A phenylalanine marks one end of the site studied here, on the antigenic cell wall galactomannoprotein of Conoideocrella luteorostrata. From its ring, a strip of leucine, isoleucine and alanine runs along the target's helices, bordered by acidic side chains. A 68-residue minibinder lays its first helix along this strip and adds a few contacts from its second.

Target sequence: MLVKSVLGAAVFAATALADLTSVNNALIKINKDIGSLNTTINGWDGQLFSAIPILAQSWGLEGTIKSGTKTADSSGPLNFDETLVIADSTADVAISAHSILANMVATKPKFDKIIVGTPFALGILKNLRNETAALATSIISKVPAELQPIAKELVGGIDADFAAAVKTYGG

Starting binder sequence: NEEEKDEANQIRIKKYQKILKVIDKRIEKTEKKLAKADGDDAEALIAKLAHLNSLKPIYQRKVEALRA

All structures and binding effects described here are computed predictions, not measurements. Each round makes one substitution in the reference, meaning the best design so far, and compares the result with it.

## Round 1: p.Leu55Ala

Leu55, on the binder's second helix, only grazes target Phe80, Asp81 and Leu84. The substitution p.Leu55Ala is a large predicted loss for binding and is discarded. The binder can no longer be placed reliably on the target. Such faint contacts hardly explain this, so leucine may instead support the binder's own helix packing.

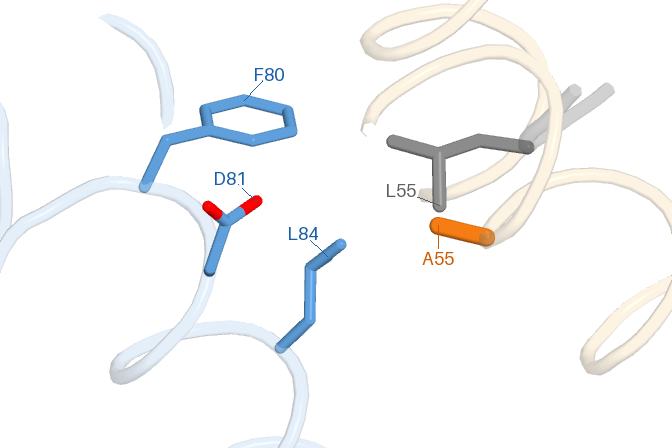
Binder p.Leu55Ala beside target Phe80, Asp81 and Leu84, with the old side chain gray, the new one orange and target residues blue. Only one of the repeated predictions is pictured each time, with dashes for its possible hydrogen bonds; a bond that most other predictions lack is treated as absent in the text.

## Round 2: p.Lys62Arg

Binder Lys62, also on the second helix, just reaches target Asp88. Once p.Lys62Arg is introduced, the modelled interaction strengthens, and the variant becomes the reference. Arg62 forms a salt bridge with Asp88, plausibly because its longer, forked side chain meets the carboxylate more easily. Binder Lys14 also comes to rest against target Glu153.

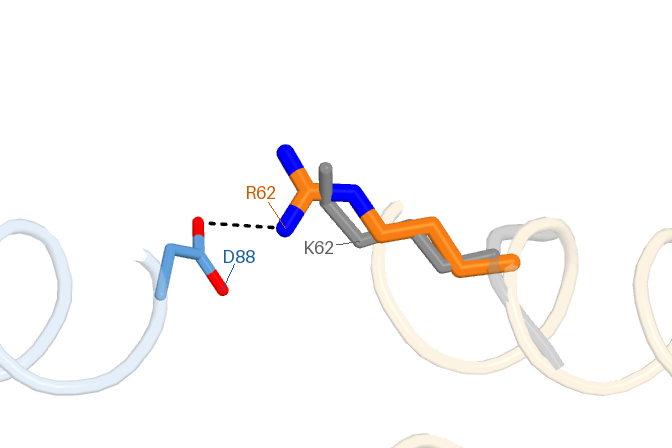
Binder p.Lys62Arg beside target Asp88.

## Round 3: p.Tyr59Met

Tyr59, on the binder's second helix, lies against target Leu84. For p.Tyr59Met, computed affinity falls far below that of the reference, so tyrosine stays. No dependable bound arrangement emerges, which suggests that a flexible chain cannot replace a flat, rigid ring here.

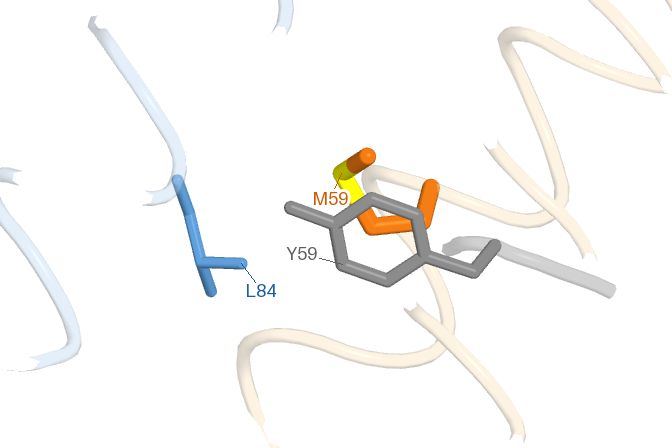
Binder p.Tyr59Met beside target Leu84.

## Round 4: p.Lys18Met

On the first helix, binder Lys18 leans on target Ile150 and Glu153, forming a salt bridge with the latter. With p.Lys18Met, the design is predicted to be a better binder than the reference, and replaces it. Met18 gives up the bridge but contacts target Pro149 as well as Ile150 and Glu153. Binder Ile19 gains contact with target Ile150, while binder Ile23 leaves target Phe80. An uncharged chain probably suits this partly nonpolar patch better.

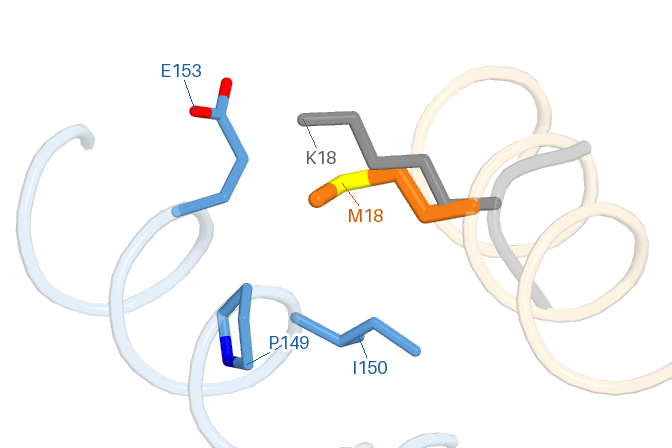
Binder p.Lys18Met beside target Pro149, Ile150 and Glu153.

## Round 5: p.Pro57Ala

Binder Pro57 sits in the second helix without lasting target contact. The substitution p.Pro57Ala is expected to leave binding about as it is, and is not retained. Alanine does not engage the target either, and its usual advantage over proline in a helix brings no evident benefit.

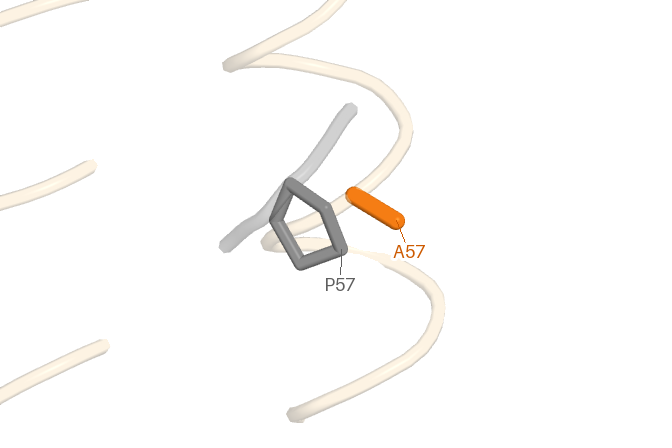
Binder p.Pro57Ala, with no target residue near enough to draw.

## Round 6: p.Tyr59His

Binder Tyr59 still rests on target Leu84. With p.Tyr59His, the binder is predicted to hold the target much as before, and the reference stands. His59 only brushes Leu84, and the bridge from binder Arg62 to target Asp88 disappears, so that bridge seems dispensable in this variant. Set beside methionine, histidine suggests that a ring matters more here than close contact with Leu84.

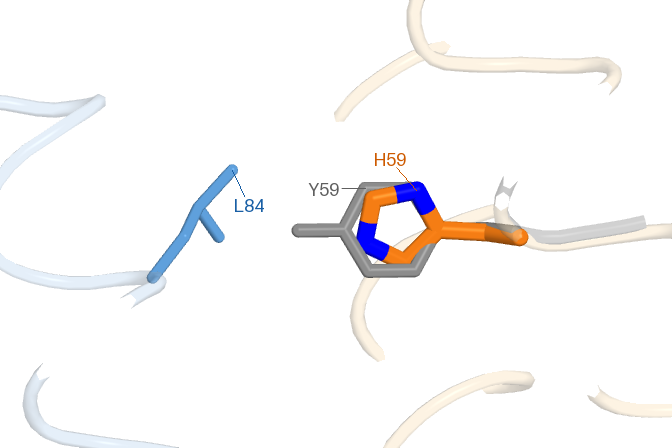
Binder p.Tyr59His beside target Leu84.

## Round 7: p.Lys14Asp

Lys14, on the binder's first helix, contacts target Glu153. The substitution p.Lys14Asp is a predicted loss for binding and is dropped. Asp14 makes no persistent target contact, probably because it is too short and shares the charge of Glu153.

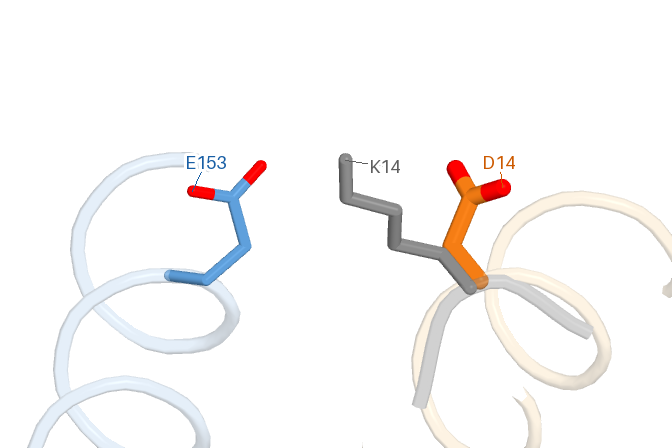
Binder p.Lys14Asp beside target Glu153.

## Round 8: p.Ile19Met

Binder Ile19, midway along the first helix, sits against target Leu84 and Ile150. Once p.Ile19Met is introduced, the computed interaction weakens greatly, so isoleucine remains. Met19 meets target Ala87 and Asp88 instead. Binder Lys15 loses its packing against target Ala87, as do binder Val22 and Arg26 against target Glu146. The branched isoleucine seems to seat this whole stretch of helix.

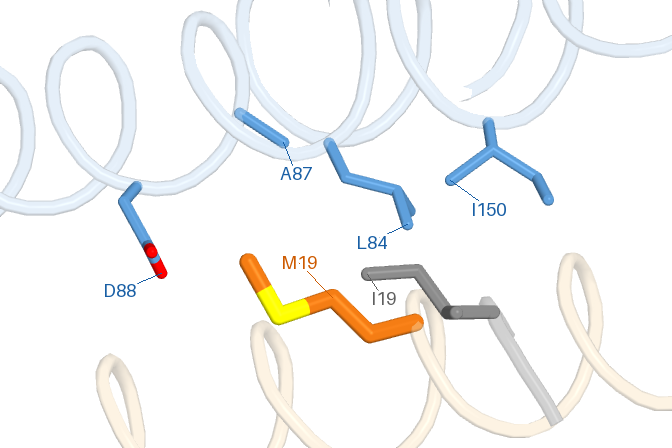
Binder p.Ile19Met beside target Leu84, Ala87, Asp88 and Ile150.

## Round 9: p.Ala8Gly

Early in the first helix, binder Ala8 touches target Ile95. For p.Ala8Gly, predicted affinity roughly matches that of the reference, which is kept. Glycine scarcely reaches Ile95, so the missing methyl group appears to contribute little.

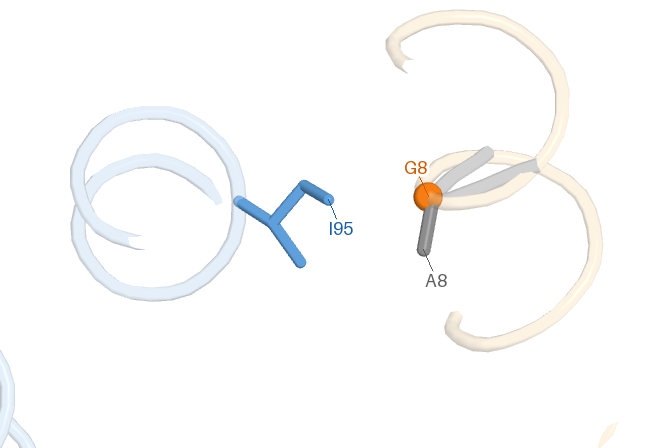
Binder p.Ala8Gly beside target Ile95.

## Round 10: p.Leu55Trp

Binder Leu55 makes only glancing contact with target Phe80, Asp81 and Leu84. With p.Leu55Trp, the design is predicted to be a far poorer binder than the reference, and is set aside. As with alanine, the modelled complex is too uncertain to read. That both a smaller and a larger residue fail suggests a space sized for leucine.

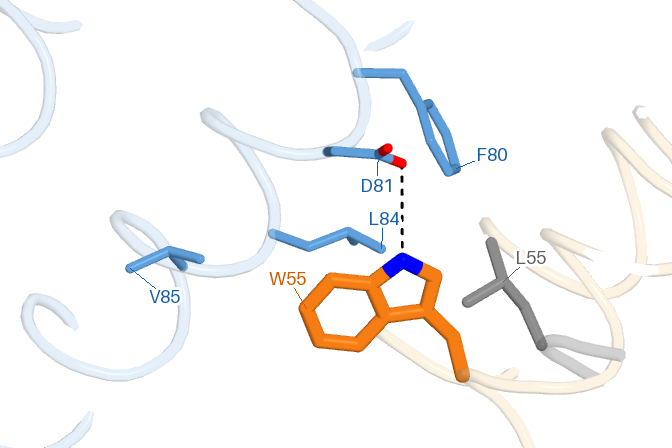
Binder p.Leu55Trp beside target Phe80, Asp81, Leu84 and Val85.

## Round 11: p.Arg26Met

Late in the first helix, binder Arg26 lies against target Phe80 and Glu146 and forms a salt bridge with the glutamate. The substitution p.Arg26Met is expected to weaken binding and is not adopted. Met26 keeps Phe80 but loses Glu146, and binder Val22 parts from Phe80. Arginine apparently serves twice, offering its carbon chain to the ring and its charge to the acid.

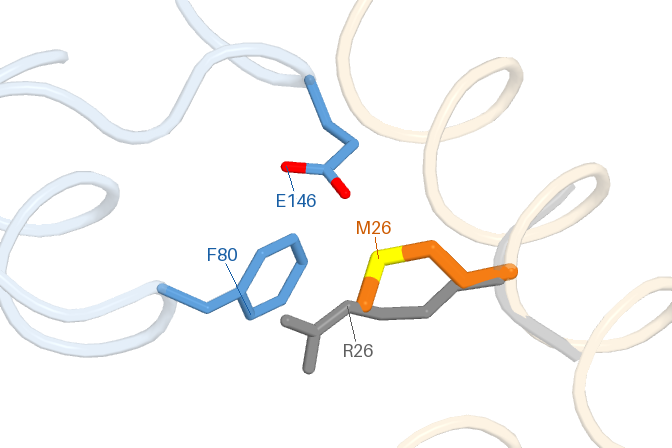
Binder p.Arg26Met beside target Phe80 and Glu146.

## Round 12: p.Glu4Asp

Near the start of the first helix, binder Glu4 skims target Ser99. With p.Glu4Asp, the prediction is that the binder may well bind less avidly, so glutamate stays. Asp4 has no stable target contact. So small a change in contacts explains little, though aspartate's lower helix propensity could contribute.

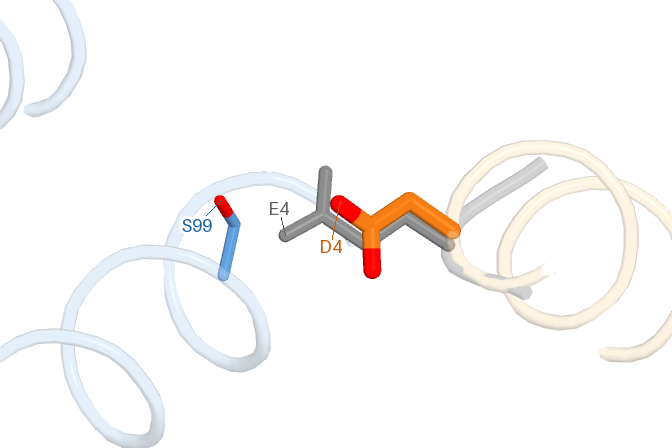
Binder p.Glu4Asp beside target Ser99.

## Round 13: p.Val22Leu

Val22, on the binder's first helix, nestles among target Phe80, Glu146 and Leu147. The substitution p.Val22Leu is a large computed loss for binding and is rejected. Leu22 contacts target Leu147 and Ile150, and the binder shifts. New contacts form with target His98 and Leu154, but binder Ala8, Lys14 and Lys15 lose target Ile95, Glu153 and Ala87, respectively. Leucine appears too bulky for the niche that valine fills.

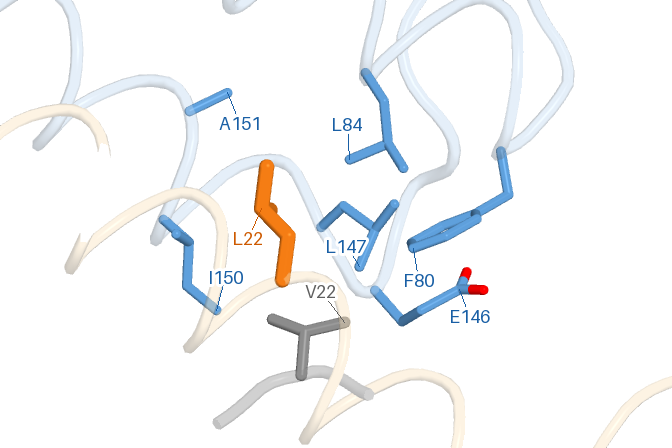
Binder p.Val22Leu among target residues including Phe80, Glu146, Leu147 and Ile150.

## Round 14: p.Lys15Leu

Binder Lys15, on the first helix, covers target Ala87 and Ala91 and forms a salt bridge with target Asp88. Once p.Lys15Leu is introduced, the predicted interaction strengthens, giving a new reference. Leu15 keeps only the Ala87 contact. A hydrogen bond from binder Tyr16 to Asp88, seen in the starting design, returns, while binder Met18 leaves target Pro149. Leucine may be less costly than lysine to bury against this nonpolar surface.

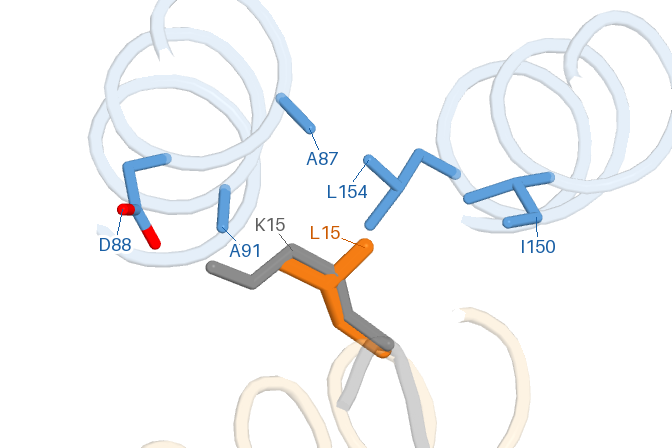
Binder p.Lys15Leu beside target Ala87, Asp88, Ala91, Ile150 and Leu154.

## Round 15: p.Leu15Arg

Binder Leu15 now rests on target Ala87. For p.Leu15Arg, computed affinity drops steeply relative to the reference, and leucine is kept. Arg15 contacts target Ala91 and Leu154 and hydrogen bonds to target Thr90 and the backbone of target Ile150, while binder Tyr16 loses its bond to target Asp88. These added contacts probably fail to repay the cost of fitting a bulky charge into the nonpolar strip.

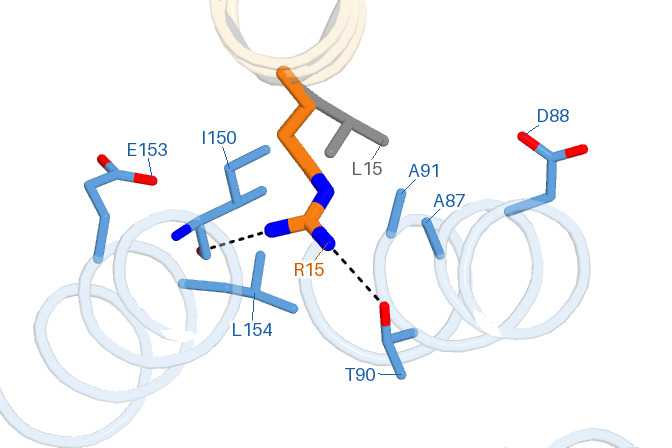
Binder p.Leu15Arg among target residues including Ala87, Thr90, Ala91, Ile150 and Leu154.

## Round 16: p.Glu7Ile

Glu7, early in the binder's first helix, hydrogen bonds to target His98. With p.Glu7Ile, predicted binding is on par with the reference, which stays in place. Ile7 lies against the histidine instead, apparently trading a polar contact for a nonpolar one of similar worth.

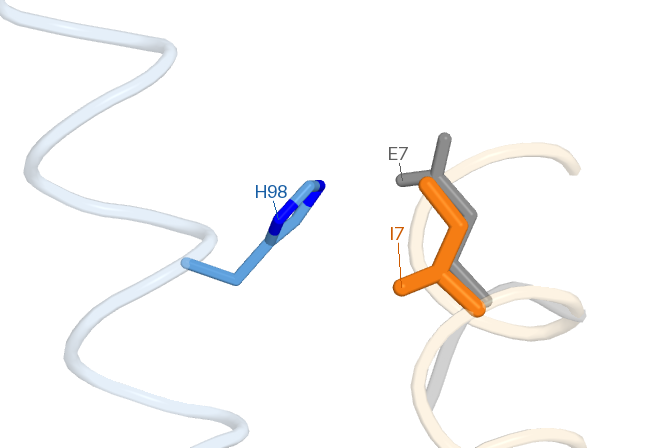
Binder p.Glu7Ile beside target His98.

## Round 17: p.Asp38Gly

Binder Asp38 lies in the loop between the helices and makes no sustained target contact. The substitution p.Asp38Gly is expected to leave binding essentially unchanged, and is not carried forward. Glycine likewise stays clear of the target, and the loop seems to tolerate its flexibility.

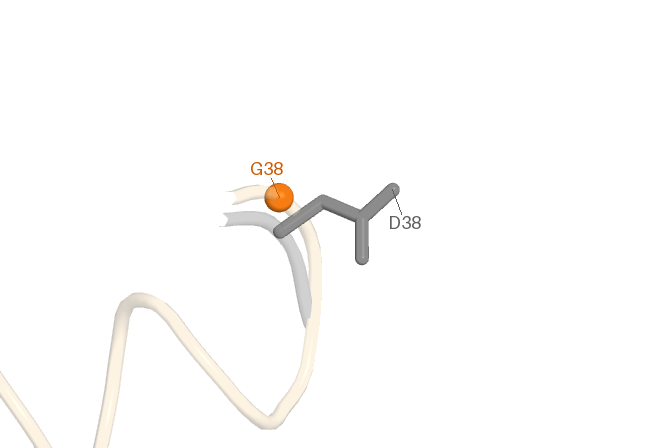
Binder p.Asp38Gly, with no target residue near enough to draw.

## Round 18: p.Met18Gln

Binder Met18 contacts target Ile150 and Glu153. With p.Met18Gln, the modelled binder may well bind just as before, and methionine remains. Gln18 keeps the Ile150 contact and hydrogen bonds to Glu153. Since a polar amide does as well, methionine's earlier advantage over lysine may reflect the removal of charge more than added hydrophobicity.

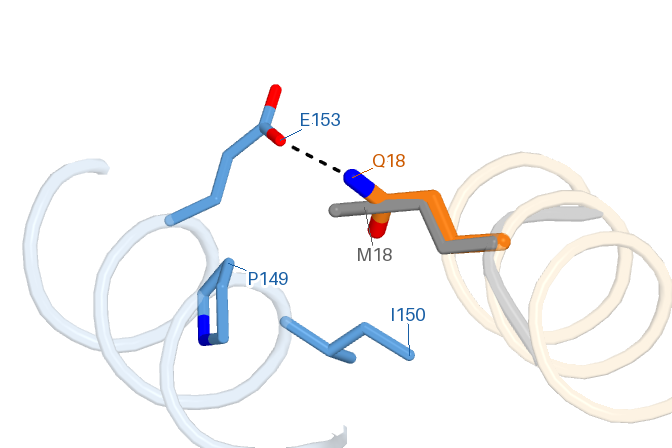
Binder p.Met18Gln beside target Pro149, Ile150 and Glu153.

## Round 19: p.Lys29Arg

Binder Lys29, toward the end of the first helix, has no consistent partner on the target. The substitution p.Lys29Arg is predicted to be binding-neutral, so the reference holds. Arg29 forms a salt bridge with target Glu146, which perhaps adds little because binder Arg26 already pairs with that acid.

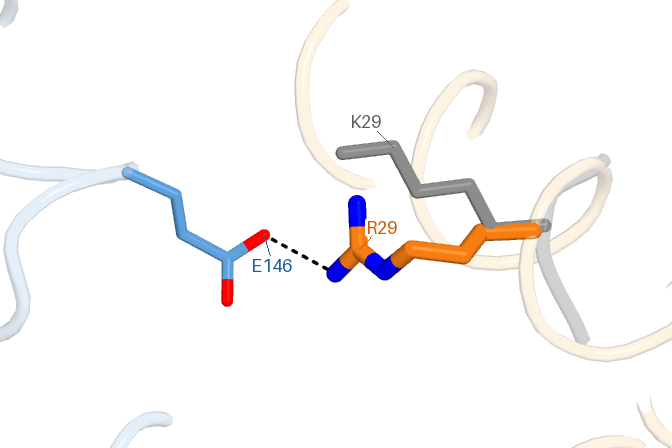
Binder p.Lys29Arg beside target Glu146.

## The resulting design and the preferences of the site

The best design overall is the reference from round 14, which carries p.Lys15Leu, p.Lys18Met and p.Lys62Arg. It is predicted to bind far better than the starting design, and its interface is modelled with confidence.

Final binder sequence: NEEEKDEANQIRIKLYQMILKVIDKRIEKTEKKLAKADGDDAEALIAKLAHLNSLKPIYQRRVEALRA

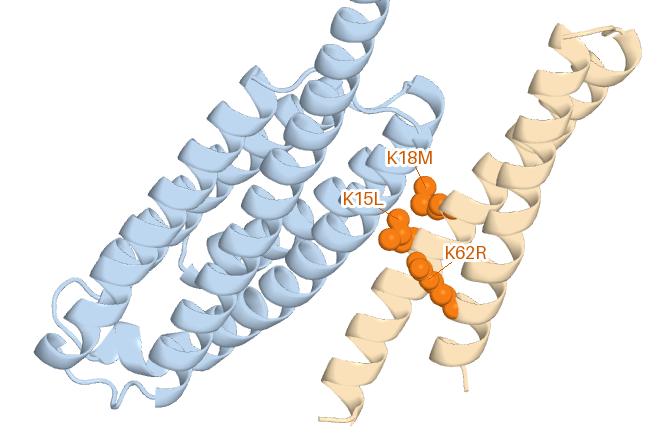
The final complex, with the target pale blue, the binder pale orange and the side chains that differ from the start as orange spheres.

The predictions favor a closely fitted nonpolar center on the binder's first helix: Ile19 against target Leu84, the compact Val22 among target Phe80, Glu146 and Leu147, and Leu15 on target Ala87. Binder position 18 suits an uncharged chain, methionine or glutamine, over target Ile150. On the binder's second helix, they favor leucine at 55 and a ring, tyrosine or histidine, at 59.

Positive charge is favored along the acidic border, where binder Lys14, Arg26 and Arg62 meet target Glu153, Glu146 and Asp88, respectively. Binder Ile11, Arg12, Tyr16, His51 and Leu52 also contact the target in the final model, but their preferences are untested. Binder positions 7, 8, 29, 38 and 57 each tolerate the one alternative tried.

The predictions argue against arginine at binder position 15, methionine at 19, 26 or 59, extra bulk at 22, a large change of size at 55, and aspartate at 4 or 14. Overall, they favor uncharged side chains of matching shape over the target's nonpolar strip, with salt bridges kept to its edges.